Minibinder variants against a Caballeronia sensor kinase

The target was a two-component regulator histidine sensor kinase from Caballeronia.

Target sequence: MMFLFVEDDENVAAAFAELAASLGHRADIARTGGEALQMAGQTRYDTVFMDIGLPDMDGRKLCEYIRCAGASNDACIVAVTGNQDFDAATSVQFDGCLRKPVTASQLTGTIDRC

Starting binder: NSMSAKEAFKKLFELGNKYMKASKEEREKIKKELEELVKQIKDEEDKRLGEAYIKFVIKDANQ

All structures and binding outcomes here were computed predictions, not measurements.

1. With Phe56Lys, the binder was predicted to bind far less readily than the starting design, the first parent. Binder Phe56 had rested against target Gly34, Glu35 and Gln38, whereas the variant could not be placed reliably. Lysine may have been a poor substitute for the broad ring, despite the acidic target residue nearby.

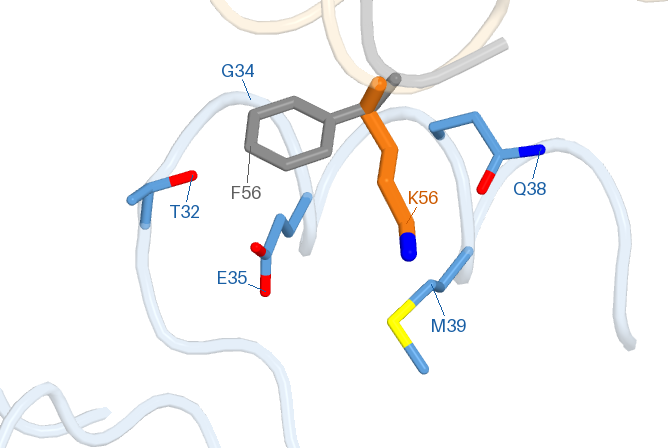
Phe56Lys near target Gly34, Glu35 and Gln38, with the old side chain gray, the new one orange and target residues blue. Only one of the repeated predictions is pictured each time, with dashes for its possible hydrogen bonds; a bond that most other predictions lack is treated as absent in the text.

2. Against the parent, Ala52Asp with Tyr53Phe was predicted to make a far better binder. Binder Ala52 had only grazed target Gly34; aspartate packed against it and hydrogen-bonded to its backbone and to target Thr32. Binder Phe53 kept the tyrosine's contacts with target Leu37 and Gln38. Aspartate suits the exposed backbone amides at the start of a helix, a plausible benefit, although neither replacement was tested alone. This variant became the parent.

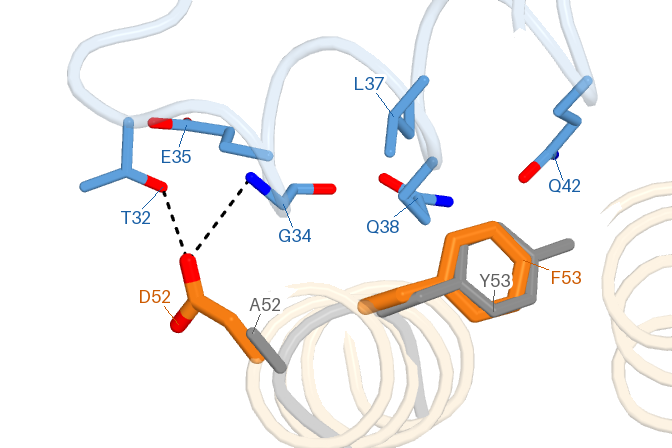
Ala52Asp and Tyr53Phe near target Thr32, Gly34, Leu37 and Gln38.

3. When Phe56Gln was made, predicted binding went down sharply. Glutamine kept the ring's contacts with target Glu35 and Gln38 and also reached Gly34, so the contacts did not explain the loss.

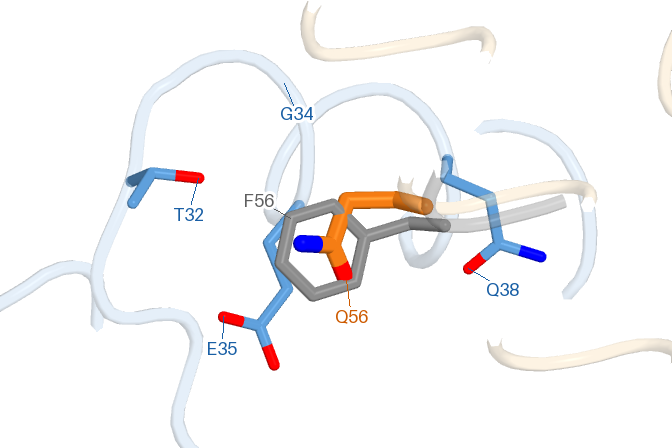
Phe56Gln near target Gly34, Glu35 and Gln38.

4. Tried Val57His; binding dropped steeply, per model. Binder Val57 had scarcely reached target Gln38, while histidine packed against it and hydrogen-bonded to target Gln42. The added contacts may not have repaid the cost of partly burying a larger, polar ring.

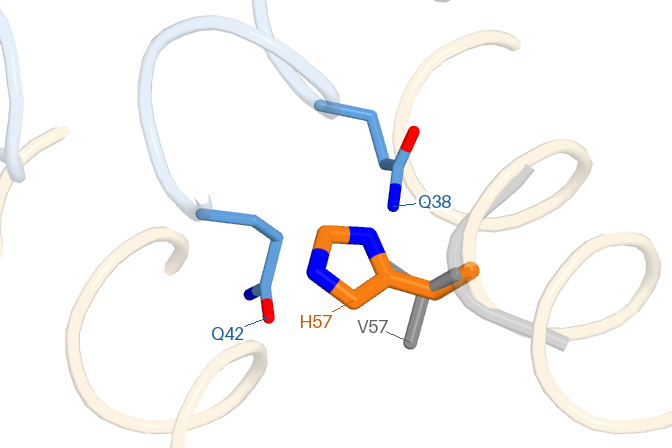
Val57His near target Gln38 and Gln42.

5. Outcome of Asn17Leu, Asp52Leu and Phe56Asp: a greatly destabilized predicted complex. No dependable binding arrangement emerged. Binder Asn17 had only brushed target Gly41 and Gln42, but leucine at 52 could not reproduce the hydrogen bonds to target Thr32 and Gly34. Aspartate at 56 may also have repelled target Glu35.

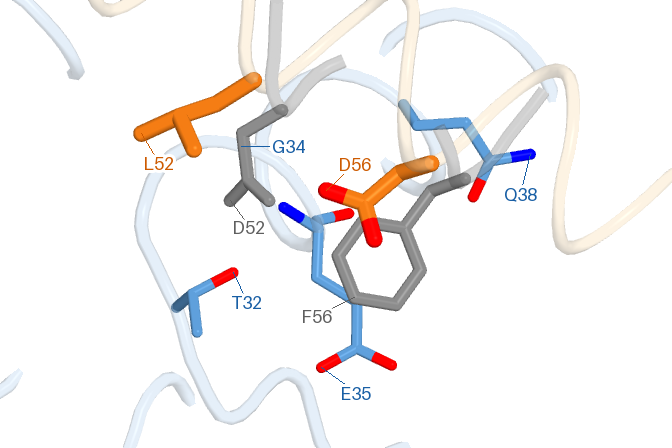
Phe56Asp and Asp52Leu near target Thr32, Gly34, Glu35 and Gln38.

6. With Phe9Arg and Glu45Asp swapped in, the binder ended up much weaker in prediction. Its position on the target was uncertain. Binder Phe9 had lain against target Leu37 and Tyr65, a hydrophobic surface probably ill suited to a charge. Shortening binder Glu45 could also have strained its salt bridge to target Lys61.

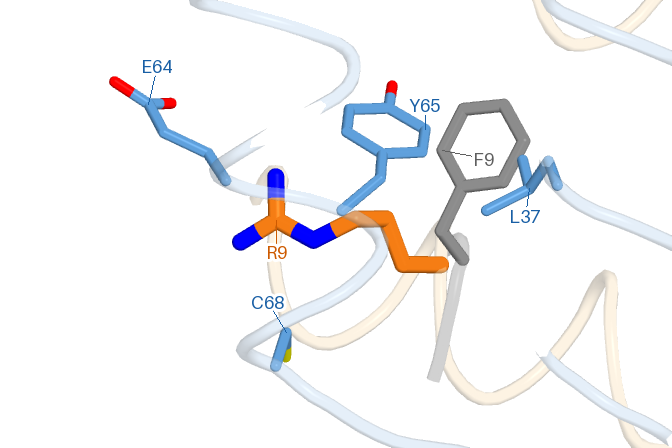
Phe9Arg near target Leu37, Glu64, Tyr65 and Cys68.

7. Carrying Leu49Gln and Asp52Glu, the binder was predicted to bind far less readily. Binder Leu49 had contacted target Gly33, Leu37, Leu62 and Tyr65; the polar glutamine met Met57 and Tyr65. Glutamate at 52 kept the charge but held no stable contact, suggesting that length mattered there. Binder Asp43 and Glu45 also lost their salt bridges to target Lys61.

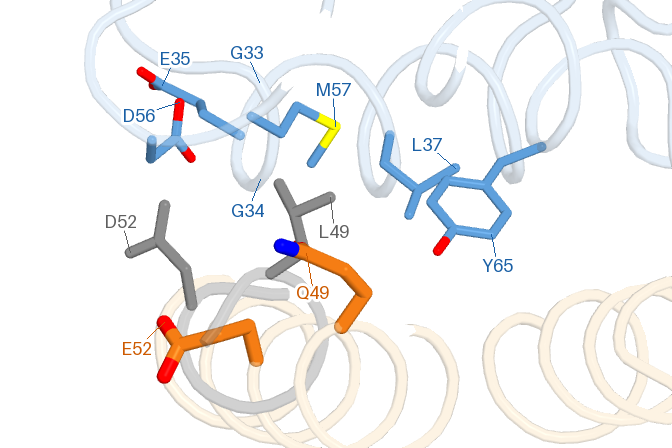
Leu49Gln and Asp52Glu near target Gly34, Leu37, Met57 and Tyr65.

8. Against the parent, Phe9Leu with Asp52Phe was predicted to leave a far poorer binder. The variant had no trustworthy placement. Leucine preserved the hydrophobic character facing target Leu37 and Tyr65, but phenylalanine could not accept hydrogen bonds from target Thr32 and Gly34. The two effects could not be separated.

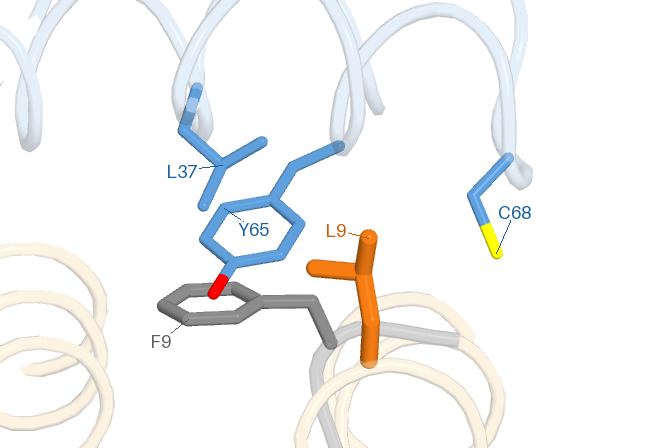
Phe9Leu near target Leu37, Tyr65 and Cys68.

9. When Phe13Leu and Asp60Leu were made, computed binding fell a long way. Binder Phe13 had covered target Leu37, Gly41, Tyr65 and Ala69, and binder Asp60 had hydrogen-bonded to target Gln38 and Gln42. Leucine could not make those bonds, but without a reliable structure of the complex the cause stayed unclear.

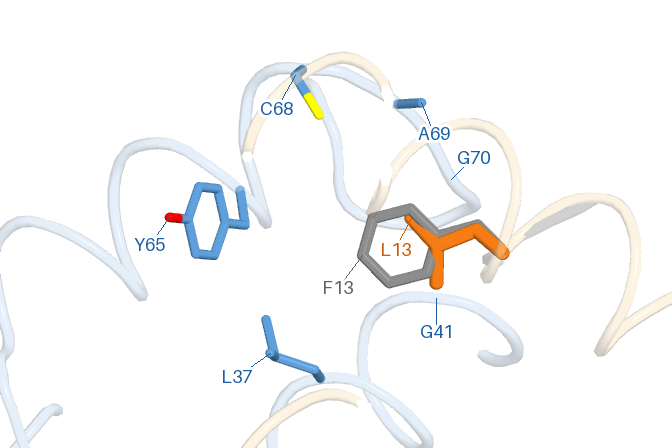
Phe13Leu, laid onto the parent's pose, near target Leu37, Gly41, Tyr65 and Ala69.

10. Tried Lys6His, Asp52Asn and Phe56His; modelled binding dropped sharply. Binder His6 still touched target Cys68, and binder His56 still lay against target Glu35 and Gln38. Asparagine at 52 stayed against target Gly34 but lost the hydrogen bonds, hinting that aspartate's shape without its charge was not enough.

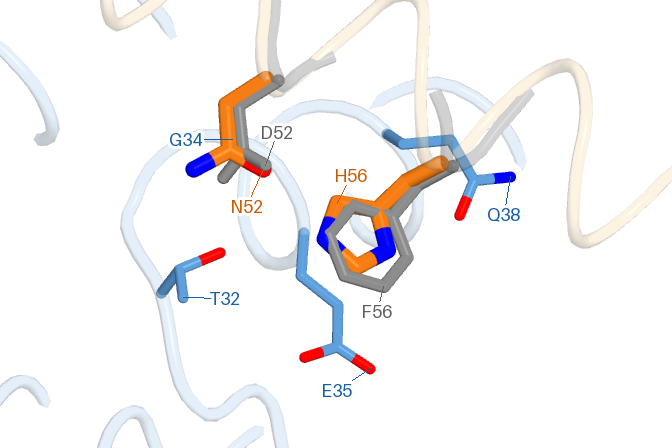
Asp52Asn and Phe56His near target Thr32, Gly34, Glu35 and Gln38.

11. Outcome of Phe9Leu, Asp52Ser and Phe53Tyr: a much less stable complex, as predicted. Binder Leu9 kept target Leu37 and Tyr65 and added Cys68, while binder Tyr53 gained a hydrogen bond to target Gln42. Serine at 52, however, hardly reached target Gly34, and binder Phe13 came away from target Tyr65. The losses apparently outweighed the additions.

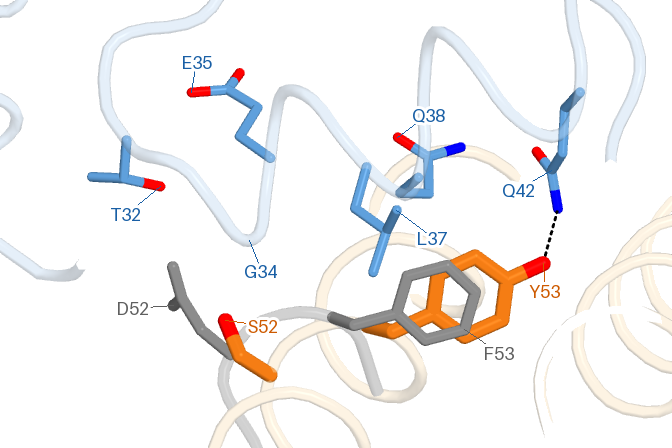
Phe53Tyr and Asp52Ser near target Thr32, Gly34, Gln38 and Gln42.

12. With Leu49Tyr and Phe56His swapped in, predicted binding ended up about like the parent's. Tyrosine kept target Gly33, Leu37 and Leu62, trading contact with Tyr65 for a hydrogen bond to the target Asp58 backbone. Histidine preserved the packing on target Glu35 and Gln38. Binder Asp52 lost its bond to target Gly34 but kept the one to Thr32. Gains and losses may have cancelled, and the parent was retained.

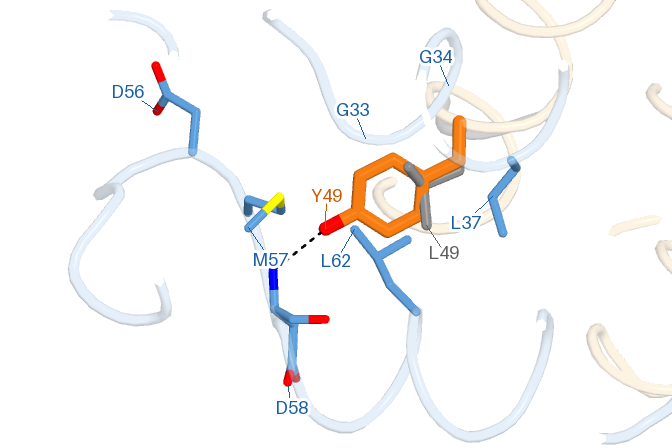
Leu49Tyr near target Gly33, Leu37, Asp58 and Leu62.

13. Given Phe53Tyr and Asp60Glu, the binder was expected to bind about as before. Either ring at 53 lay against target Leu37 and Gln38, suggesting that the hydroxyl mattered little. Glutamate at 60 packed against target Gln38 in place of hydrogen-bonding to Gln38 and Gln42, so those bonds appeared dispensable. Neither replacement was kept.

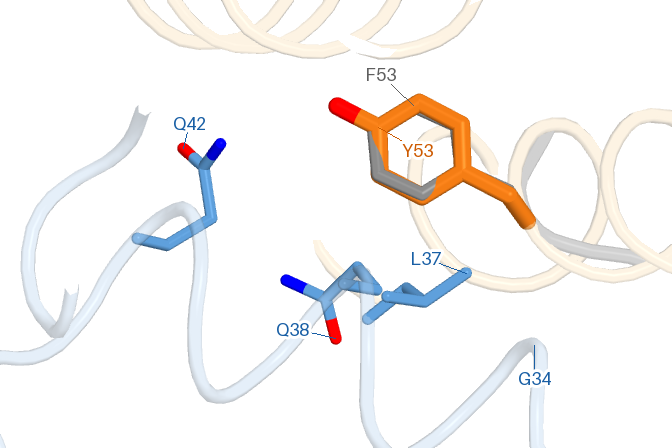
Phe53Tyr near target Leu37, Gln38 and Gln42.

14. Against the parent, Asp52His was predicted to make a far poorer binder. Histidine only skimmed target Gly34, and the hydrogen bonds to that residue and to target Thr32 disappeared. This single replacement isolated binder position 52 and supported the inference that a short carboxylate suited the start of this target helix.

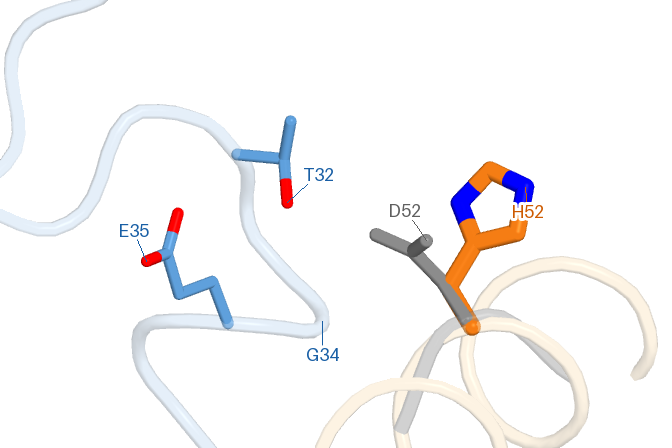
Asp52His near target Thr32, Gly34 and Glu35.

15. When Phe13Leu, Asp52Thr and Phe56Lys were made, predicted binding went down. Binder Leu13 held target Leu37 and Ala69 but not Gly41 or Tyr65, and binder Lys56 added target Met39 to the ring's former partners. Threonine at 52 lost the bond to target Thr32 but kept the one to the Gly34 backbone. That bond, or a new salt bridge from binder Lys6 to target Glu64, may have limited the damage.

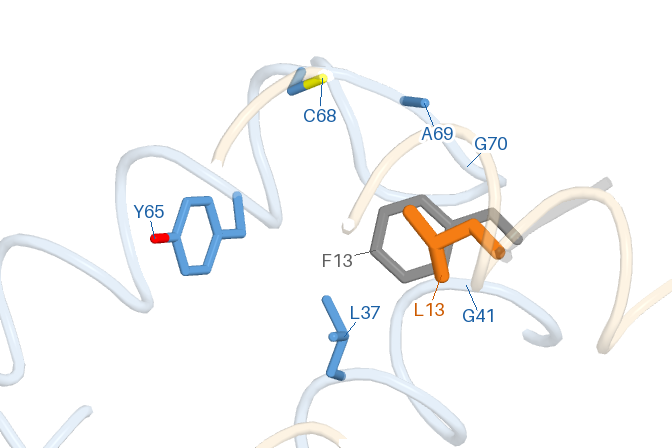
Phe13Leu near target Leu37, Gly41, Tyr65 and Ala69.

16. Tried Phe13Val; binding rose, per model. Valine kept target Leu37 and Ala69 while giving up Gly41 and Tyr65. Elsewhere, binder Asn17 gained a hydrogen bond to the target Gly41 backbone, and binder Lys6 and Asp60 packed against target Glu64 and Gln38, respectively. The smaller side chain may have let its neighbors settle closer. This variant became the parent.

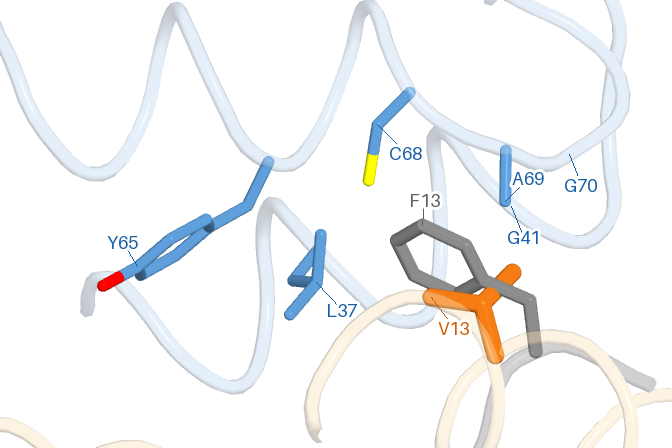
Phe13Val near target Leu37, Gly41, Tyr65 and Ala69.

17. Outcome of Lys6Arg and Phe53Tyr: essentially unchanged predicted stability. Arginine kept the contact with target Cys68 but lost Glu64, and tyrosine again matched phenylalanine against target Leu37 and Gln38. Both positions seemed to tolerate conservative replacements, and the parent stayed.

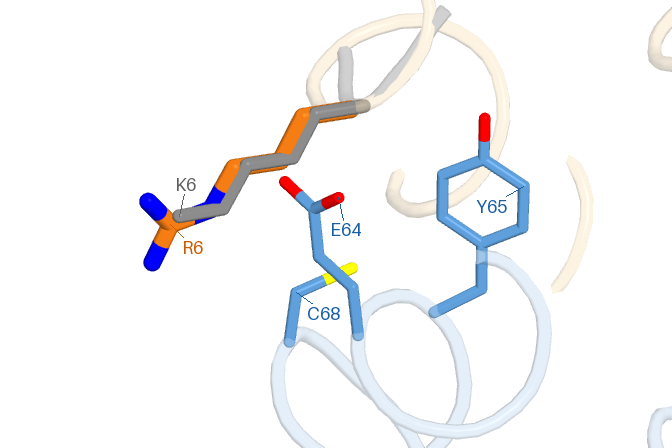
Lys6Arg near target Glu64, Tyr65 and Cys68.

18. With Phe9Val, Phe56Gln and Asp60Ala swapped in, the binder ended up stronger in prediction. Binder Val9 still contacted target Leu37 and Tyr65, binder Gln56 lay along target Gly34, Glu35 and Gln38, and alanine at 60 gave up the hydrogen bond to target Gln38. Binder Val13 now reached target Gly41, while binder Glu45 met target Met57 and no longer sat near the like charge of target Asp58. Since Phe56Gln alone had been very costly in variant 3, its effect either depended on its surroundings or was outweighed here. All three replacements were carried forward.

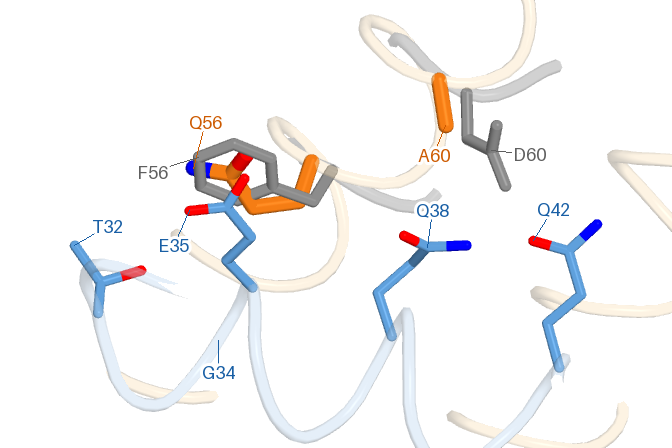
Phe56Gln and Asp60Ala near target Gly34, Glu35, Gln38 and Gln42.

19. With Lys6His, Val13Glu and Asp46Trp, the binder was predicted to bind far less readily. No convincing complex formed. Glutamate at 13 would have brought a charge against nonpolar target Leu37 and Ala69, and tryptophan could not replace binder Asp46's salt bridge to target Lys61. Either could have hurt, as could the change opposite target Cys68.

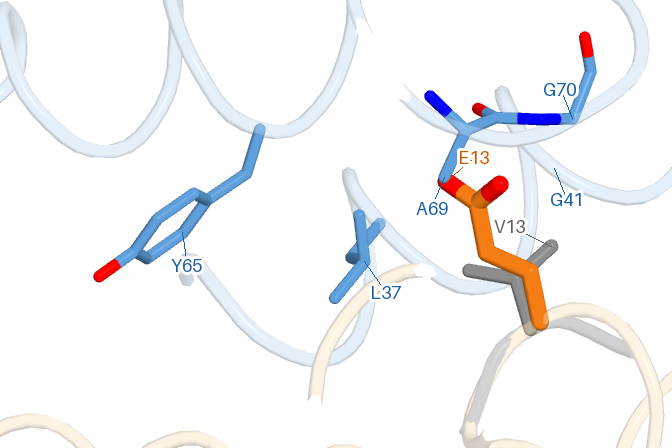
Val13Glu, laid onto the parent's pose, near target Leu37, Gly41 and Ala69.

The best design was variant 18, predicted to bind far better than the start. It carried Phe9Val, Phe13Val, Ala52Asp, Tyr53Phe, Phe56Gln and Asp60Ala.

Final binder: NSMSAKEAVKKLVELGNKYMKASKEEREKIKKELEELVKQIKDEEDKRLGEDFIKQVIKAANQ

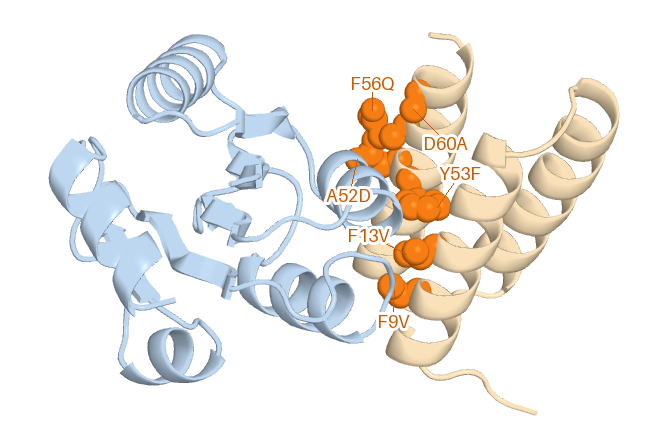
The final complex, with the target pale blue, the binder pale orange and side chains that differ from the start as orange spheres.

For this target, the predictions favored aspartate at binder position 52, hydrogen-bonded to target Thr32 and the Gly34 backbone. Every variant that replaced it fared worse, although only histidine was tested alone. They also favored hydrophobic cover around target Leu37 and Tyr65: compact valines at binder positions 9 and 13, leucine or possibly tyrosine at 49, and phenylalanine or tyrosine at 53. The evidence for valine was direct only at 13. Binder Asp43, Glu45 and Asp46 formed salt bridges with target Lys61, though their individual worth was not isolated.

At the edge, the predictions allowed lysine or arginine at binder position 6 and did not require hydrogen bonds from 60. Position 56 was sensitive, with glutamine succeeding only alongside smaller residues at 9, 13 and 60. They disfavored lysine at 56 and histidine at 57 and, in combined replacements, charges at 9 or 13, glutamine at 49 and tryptophan at 46.